Substitutions in a nanobody designed against a Flavobacteriaceae carboxypeptidase-like protein

The target is a carboxypeptidase-like protein from Flavobacteriaceae: MRYLTVLVFILFSGFCFSQNNGSIQGIVLDGEINDEPLMYANVFIEGTTVASSSDENGLFYFQNLADGNYTLVYSFAGYETKKLNVKVASSQKTSVSVSLSARTISFTDSSSLIKSEKGKD

The starting nanobody, numbered sequentially along its chain, is: QVQLQESGGGLVQAGGSLRLSCAASGRTARLIAMGWFRQAPGKEREFVAAIETLDNTRYDADSVKGRFAISRDNAKNTVYLQMNSLKPEDTAVYYCAAGRSGTGVPTAGEYDYWGQGTQVTVSS

Predicted structure:
């Protein structure tokens, strides 16, 4: 009786134990400055409150992740937001790089460039 | 865009050594991993060794473990494959590969850029 109760509890505890030991590491690059590291970029996991930001070497990290597919959302002021899917596996590190680019100039913004070109004549 | 150029292949006697090099050029900061695959005649391309650029974590296939060593020169964007104790079954075209994303266990699908390959022939 005692040994069966303890054995069942150990087996049940093993089956209930979630493995959250996957991780993501990555680098955010500035596509406007020849892929130099981009500091202070925001990186978050879509559909969650889990977020990180890039450091002075452009590096960011997420730890203690369960197996699964994650969508990382990368943002920086004045730059196009990017979303990238990554796969995470238990006890493994997933590595990723992303290069962010400045937002596309609109015709409203282009009128400043047109004014500059008028000075050529 | 990234260009990869292999060198160092050739003919060698069994038990001998070769050192392969792969130089990356272009927008190399995006490369998160670099490595080597090989393809023997009539066989599928197989993983040999890889190195992650962020922390130099190394991976090697069981078939080459203890005989081949991958290394990287960060300043030159170059990876090397030191091949020792070569066997006739190591005969293959060796391809350099590089990518901008990777899961911990390397697979060919994670590599965006490939070199043209260099022949390694190991005679008995």
């Amino acid at each position: 009786m005692r040994y069966l109760t303890v054995l069942v509890f150990i087996l049940f505890s093993g089956f209930c134990f979630s493995q959250n030991n996957g991780s993501i590491q990555g680098i955010v690059l500035d596509g406007e400055i020849n892929d130099e590291p981009l500091m202070y970029a925001n990186v978050f996991i879509e559909g969650t409150t889990v977020a990180s930001s890039s450091d002075e070497n452009g590096l960011f990290y997420f730890q203690n992740l369960a197996d699964g597919n994650y969508t990382l959302v990368y943002s920086f002021a004045g730059y196009e937001t990017k979303k990238l899917n990554v796969k995470v596996a238990s006890s493994q590190k997933t590595s990723v790089s992303v290069s962010l680019s400045a937002r596309t100039i609109s015709f409203t913004d282009s009128s400043s460039l047109i004014k500059s070109e008028k000075g050529k004549d | 865009q990234v260009q990869l150029q292999e060198s160092g292949g050739g003919l060698v006697q069994a038990g001998g050594s070769l050192r392969l090099s792969c130089a990356a050029s272009g927008r190399t900061a995006r490369l998160i991993a670099m490595g080597w695959f090989r393809q023997a005649p009539g066989k599928e391309r197989e993983f040999v060794a890889a190195i992650e650029t962020l922390d130099n974590t190394r991976y090697d296939a069981d078939s080459v473990k203890g005989r081949f060593a991958i290394s990287r020169d960060n300043a030159k964007n170059t990876v090397y494959l030191q091949m020792n104790s070569l066997k006739p079954e190591d005969t293959a075209v060796y391809y350099c590969a590089a990518g901008r994303s990777g899961t911990g266990v390397p697979t060919a699908g994670e590599y965006d850029y490939w070199g043209q390959g260099t022949q390694v022939t190991v005679s008995s």

All structures and binding effects described here are model predictions, and experiments might show something different.

The first variant combines R27→N in CDR1 with T103→H in CDR3. Binder R27 forms a salt bridge with target D35, while binder T103 only grazes target K87, Q92, K93 and T94. The variant ranks worse, and the starting design remains the running best. H103 packs against target T94, but N27 hardly reaches D35. The lost charge pair is a plausible cause, although the two effects are not separated here.

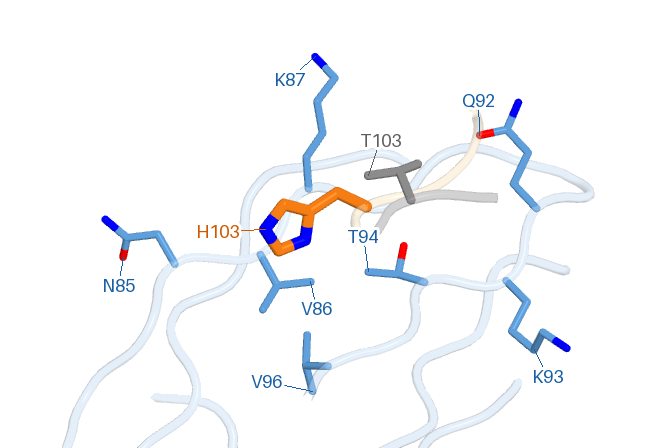
T103→H near target K87, K93 and T94, with the old side chain in gray, the new one in orange and target residues in blue. Each close-up shows one of several predicted models, with close polar atoms joined by dashes; the description keeps to bonds found in a majority of the models.

The next variant pairs E52→D in CDR2 with R100→K in CDR3. Binder E52 makes a salt bridge with target K93 and a hydrogen bond to target S95; binder R100 bonds through its backbone to target S97. The pair is predicted to be beneficial, and both substitutions are carried forward. D52 keeps the S95 bond but loses the salt bridge, K100 preserves the backbone bonds, and binder D55 gains a hydrogen bond to target Q25. The shorter acid may let CDR2 settle better, but neither substitution can be credited alone.

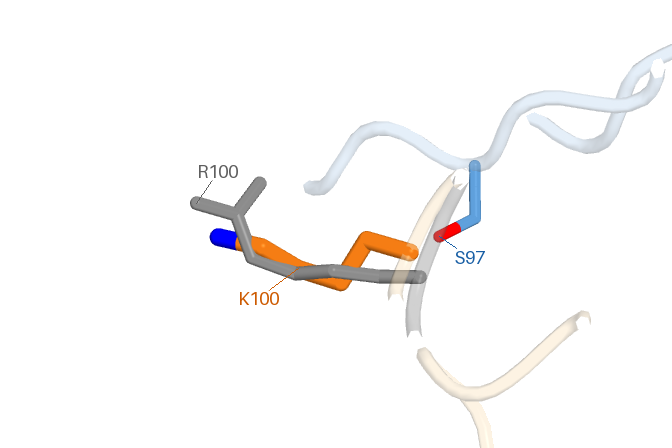
R100→K beside target S97.

L54→Y replaces a CDR2 leucine that rests on the target strand at Q25, G26 and I27. This variant ranks far worse than the running best. The model cannot place it on the target with confidence, so there are no reliable new contacts to examine. A long, rigid phenol may fit poorly where leucine lies close against the strand.

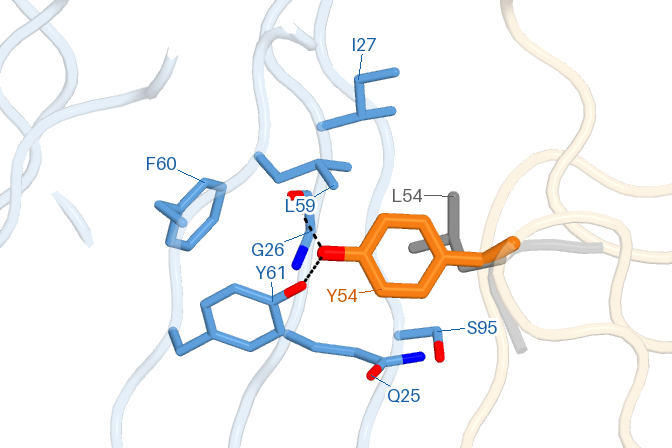
L54→Y with target Q25, G26, I27 and their neighbors.

R30→N and I32→W change CDR1 together. Binder R30 lies against target L29, D35 and S99, forms a salt bridge with D35 and bonds through its backbone to target S97. Binder I32 packs along target S95, V96 and S97. The combination is computed to be strongly unfavorable, and no dependable binding mode emerges. Lost charge, added bulk or both could be responsible.

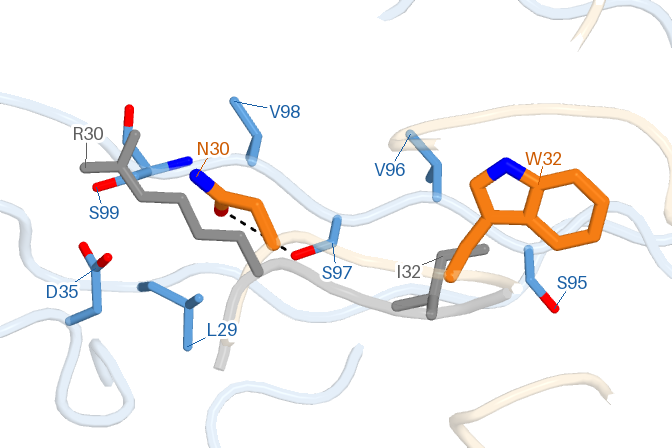
R30→N and I32→W near target L29, D35 and the stretch from S95 to S99.

D55→G removes the CDR2 side chain that hydrogen bonds to target Q25 and pairs with target K93. The variant is predicted to bind much more weakly, and its position on the target is uncertain. Glycine can supply neither interaction, and its flexibility may also loosen the loop that holds binder D52 and L54.

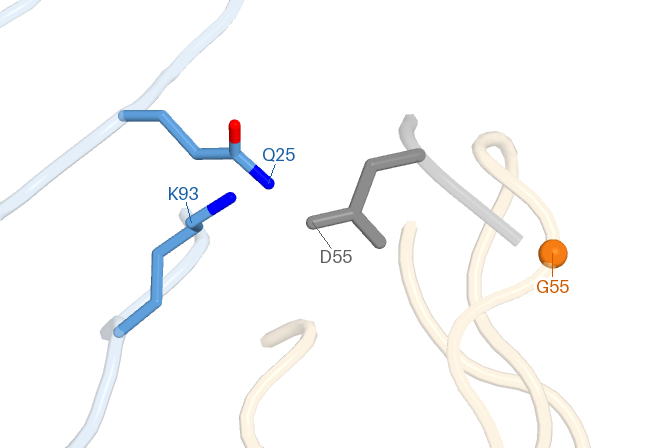
D55→G near target Q25 and K93, with the variant superimposed on the earlier design's pose.

Another variant joins R27→H with L54→F, changing both the binder's salt bridge from position 27 to target D35 and its packing on target Q25 through I27. It ranks far worse, with no reliable docked structure. Histidine is shorter than arginine and mostly uncharged at neutral pH. Phenylalanine may share tyrosine's difficulty at position 54, though this pair cannot establish that.

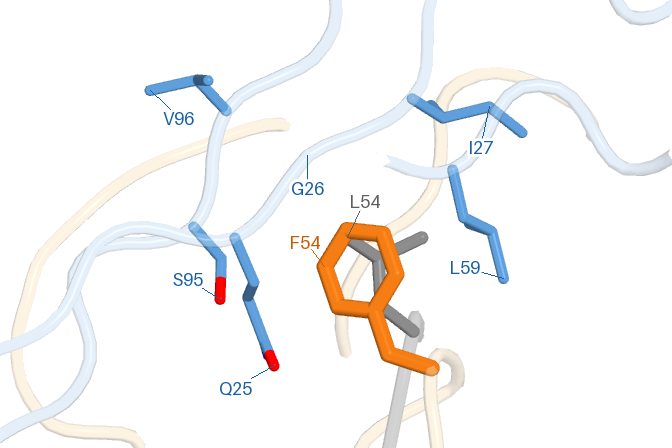
L54→F beside target Q25, G26 and I27.

I32→Y puts an aromatic ring in place of the binder isoleucine lying along target S95, V96 and S97. The substitution is predicted to be strongly deleterious. The model finds no convincing arrangement of the complex, which suggests that the space against this strand suits a compact side chain.

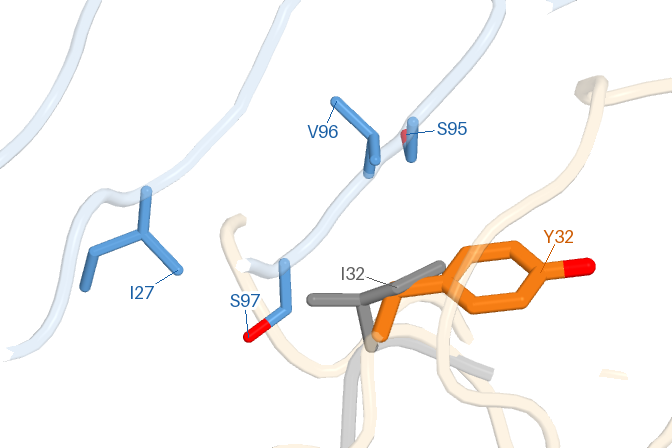
I32→Y with target I27, S95, V96 and S97.

I32→W now appears alone, replacing the same contact with target S95 through S97. It too ranks far worse and leaves the binding mode unresolved. Tryptophan is therefore sufficient for a large predicted loss, without R30→N. As with tyrosine, the ring is probably too large to sit between the binder and the strand.

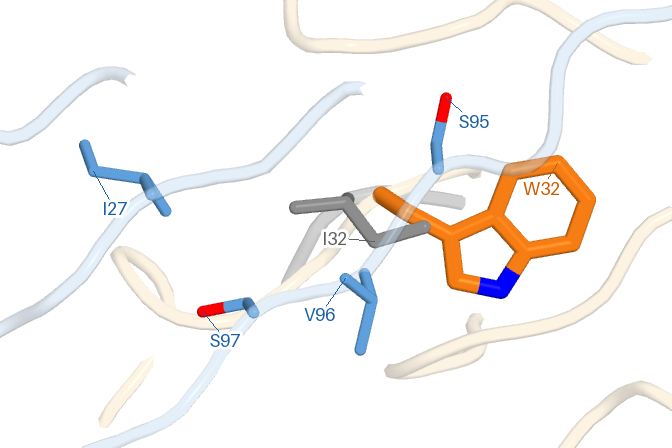
I32→W with target I27, S95, V96 and S97.

D55→E comes with T103→S. In the running best, binder D55 engages target Q25 and K93, and binder T103 packs on target T94. The variant is predicted to bind more weakly. E55 retains the K93 salt bridge and touches Q25 without the hydrogen bond, while S103 only brushes K93. Binder R27 gains a hydrogen bond to target S99, but binder R30 loses packing on target L29 and D35, and binder L54 on target I27. The longer acid may shift the interface, although the serine could also contribute.

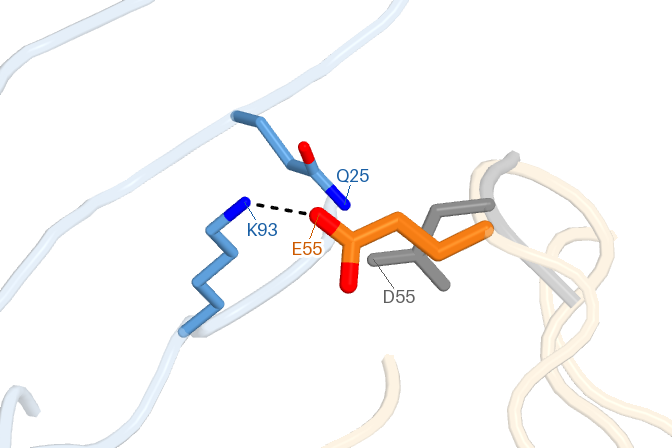
D55→E beside target Q25 and K93.

I32→Y returns alongside S101→N in CDR3. Binder I32 covers target S95 through S97, and binder S101 packs on target V96. Together they are computed to be strongly unfavorable. Y32 keeps only the S95 contact, and N101 touches target L84 instead of V96. Binder R30 loses its packing on target L29, and binder K100 loses a backbone hydrogen bond to S97. Tyrosine alone already gives a large loss, so the result says little about asparagine.

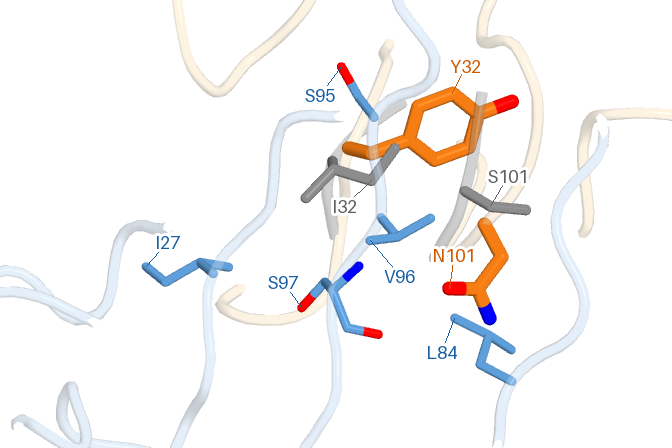
I32→Y and S101→N near target L84, S95, V96 and S97.

R27→S shortens one of the two binder arginines that pair with target D35. The variant ranks worse than the running best. S27 makes no persistent contact with the target, presumably because a small neutral side chain can neither reach the aspartate nor complement its charge.

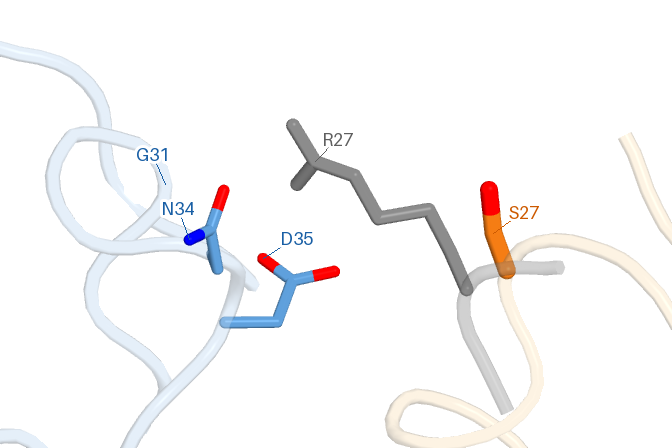
R27→S near target G31, N34 and D35.

R27→N, this time alone, exchanges the same salt bridge partner of target D35 for an amide. The substitution is predicted to be deleterious. N27 makes only a glancing contact with D35. Taken with the serine result, this suggests that polarity is insufficient here and that arginine's length and charge matter.

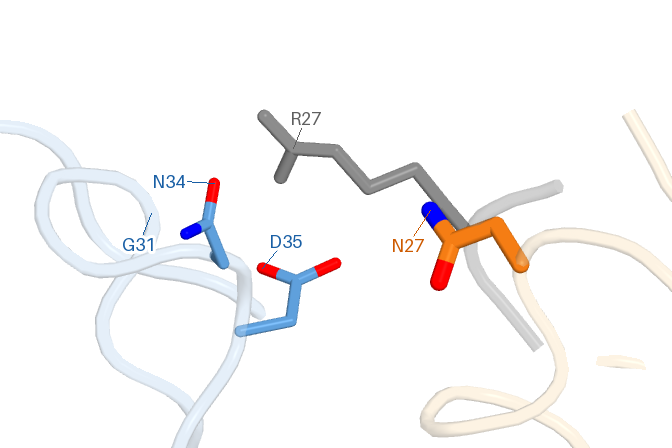
R27→N near target G31, N34 and D35.

G102→S adds a side chain to a CDR3 residue whose backbone hydrogen bonds to the backbone of target S95. The variant is predicted to bind more tightly and becomes the running best. The backbone bond persists, binder D52 gains a salt bridge with target K93, and binder Y59 gains a hydrogen bond to that lysine, while binder T103 loses its packing on target T94. Serine is less flexible than glycine and may steady the loop against the strand.

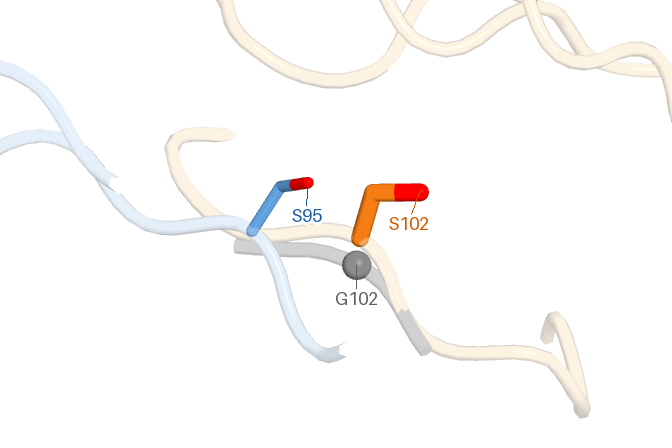
G102→S beside target S95.

T103→E alters a binder residue that now only skims target K93 and T94. The substitution is predicted to be neutral and is not carried forward. E103 packs on target V86, K87 and T94 and hydrogen bonds to the K87 backbone, while binder Y59 loses its bond to K93. The gains may be offset by that loss or by the cost of removing water from a carboxylate.

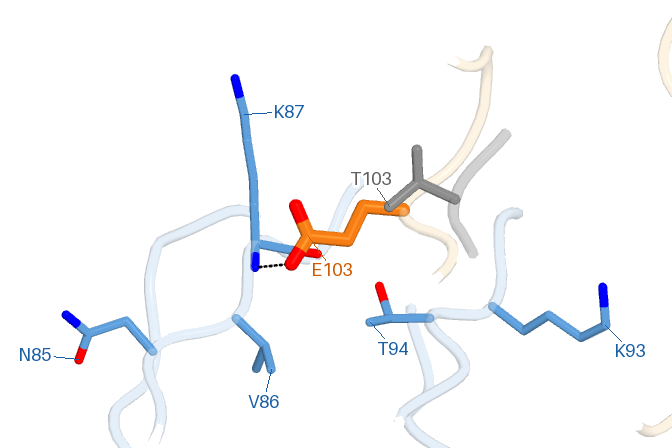
T103→E near target V86, K87, K93 and T94.

R30→S replaces the binder arginine that packs on target L29 and D35, pairs with D35 and bonds through its backbone to target S97. This variant ranks worse. Of those contacts, only the backbone bond survives. Binder R27 also loses packing on D35, and binder D52 and Y59 lose their bonds to target K93. Arginine apparently provides both a charge and a long packing surface that serine lacks.

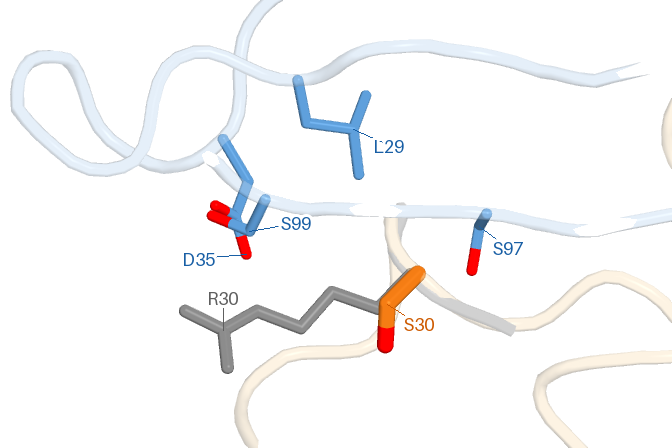
R30→S near target L29, D35, S97 and S99.

I32→S places a small polar residue where the binder packs on target S95, V96 and S97. The variant is predicted to bind much more weakly, and the model does not settle on a trustworthy complex. Serine probably leaves the space underfilled. Since the large aromatics also fare badly, the position seems to need both nonpolar character and the right volume.

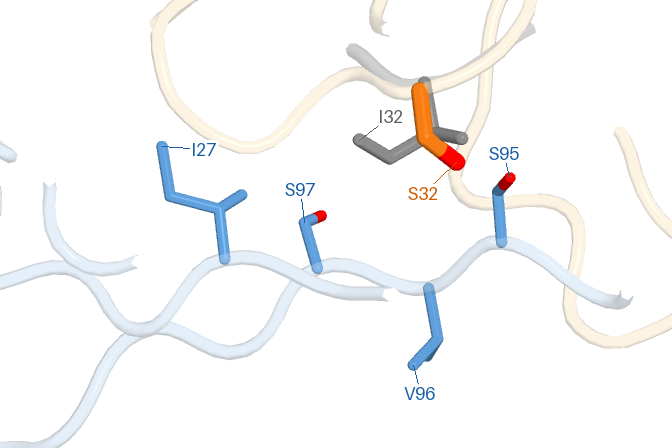
I32→S near target I27 and S95 through S97, with the variant superimposed on the earlier design's pose.

L54→V shortens the binder side chain spanning target Q25, G26 and I27 by one carbon. The change is computed to be strongly unfavorable. V54 reaches only Q25, and binder D52 and Y59 lose their bonds to target K93, although binder T103 regains packing on target T94. With valine apparently too short and tyrosine too bulky, the preference for leucine looks like a matter of shape.

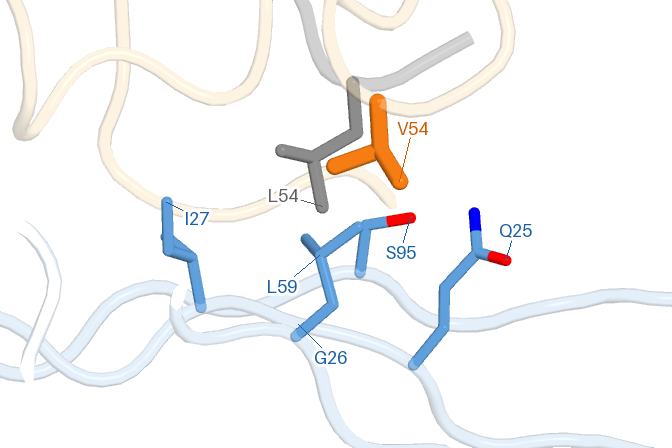
L54→V beside target Q25, G26 and I27.

P106→D changes a CDR3 proline that has no lasting contact with the target. The variant ranks better and becomes the running best. D106 makes no lasting contact either. Binder R27 gains a hydrogen bond to the backbone of target G31, and binder S102 adds packing and another hydrogen bond to target S95. Binder D52 and Y59 lose their bonds to target K93, and binder L54 its packing on target I27. These mixed changes do not clearly explain the gain, which may arise indirectly through the conformation of CDR3.

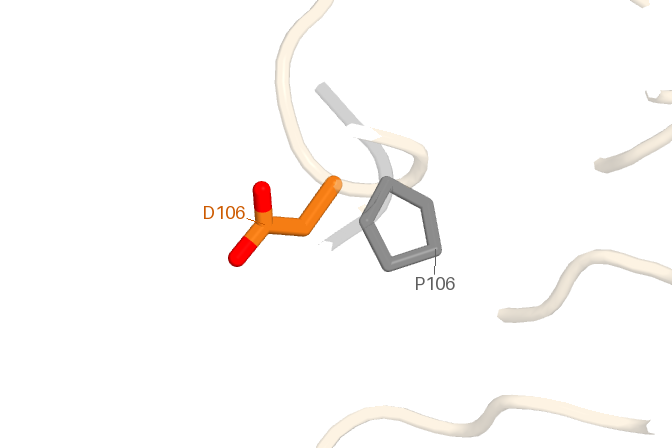
P106→D, with no target residue close enough to be drawn.

The best design overall carries E52→D, R100→K, G102→S and P106→D. It ranks far better than the starting design, and its interface is modelled with confidence. Its sequence is: QVQLQESGGGLVQAGGSLRLSCAASGRTARLIAMGWFRQAPGKEREFVAAIDTLDNTRYDADSVKGRFAISRDNAKNTVYLQMNSLKPEDTAVYYCAAGKSSTGVDTAGEYDYWGQGTQVTVSS

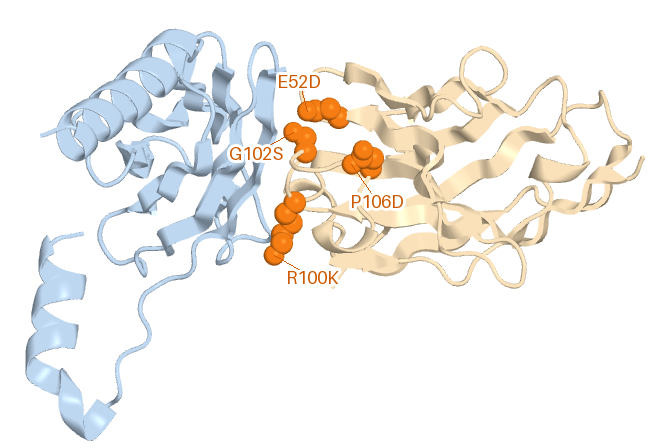
The final complex, with the target in pale blue, the binder in pale orange and the side chains that differ from the start as orange spheres.

The predictions favor a binder that lies along the target strand from S95 to S97. Binder K100 and S102 attach there through backbone hydrogen bonds, with serine preferred to glycine at 102, and binder I32 supplies a medium-sized nonpolar side chain. In CDR2, the favored arrangement has leucine at 54 against target Q25 and G26, flanked by short acids, with D52 bonding to target S95 and D55 to target Q25. In CDR1, long, positively charged arginines at 27 and 30 complement target D35.

The predictions argue most strongly against large aromatics or serine at binder position 32, tyrosine or valine at 54, and glycine at 55. Short neutral replacements for either CDR1 arginine carry a smaller penalty. Extra contacts from glutamate at 103 bring no predicted gain, whereas aspartate is favored over proline at 106 despite lying away from the target.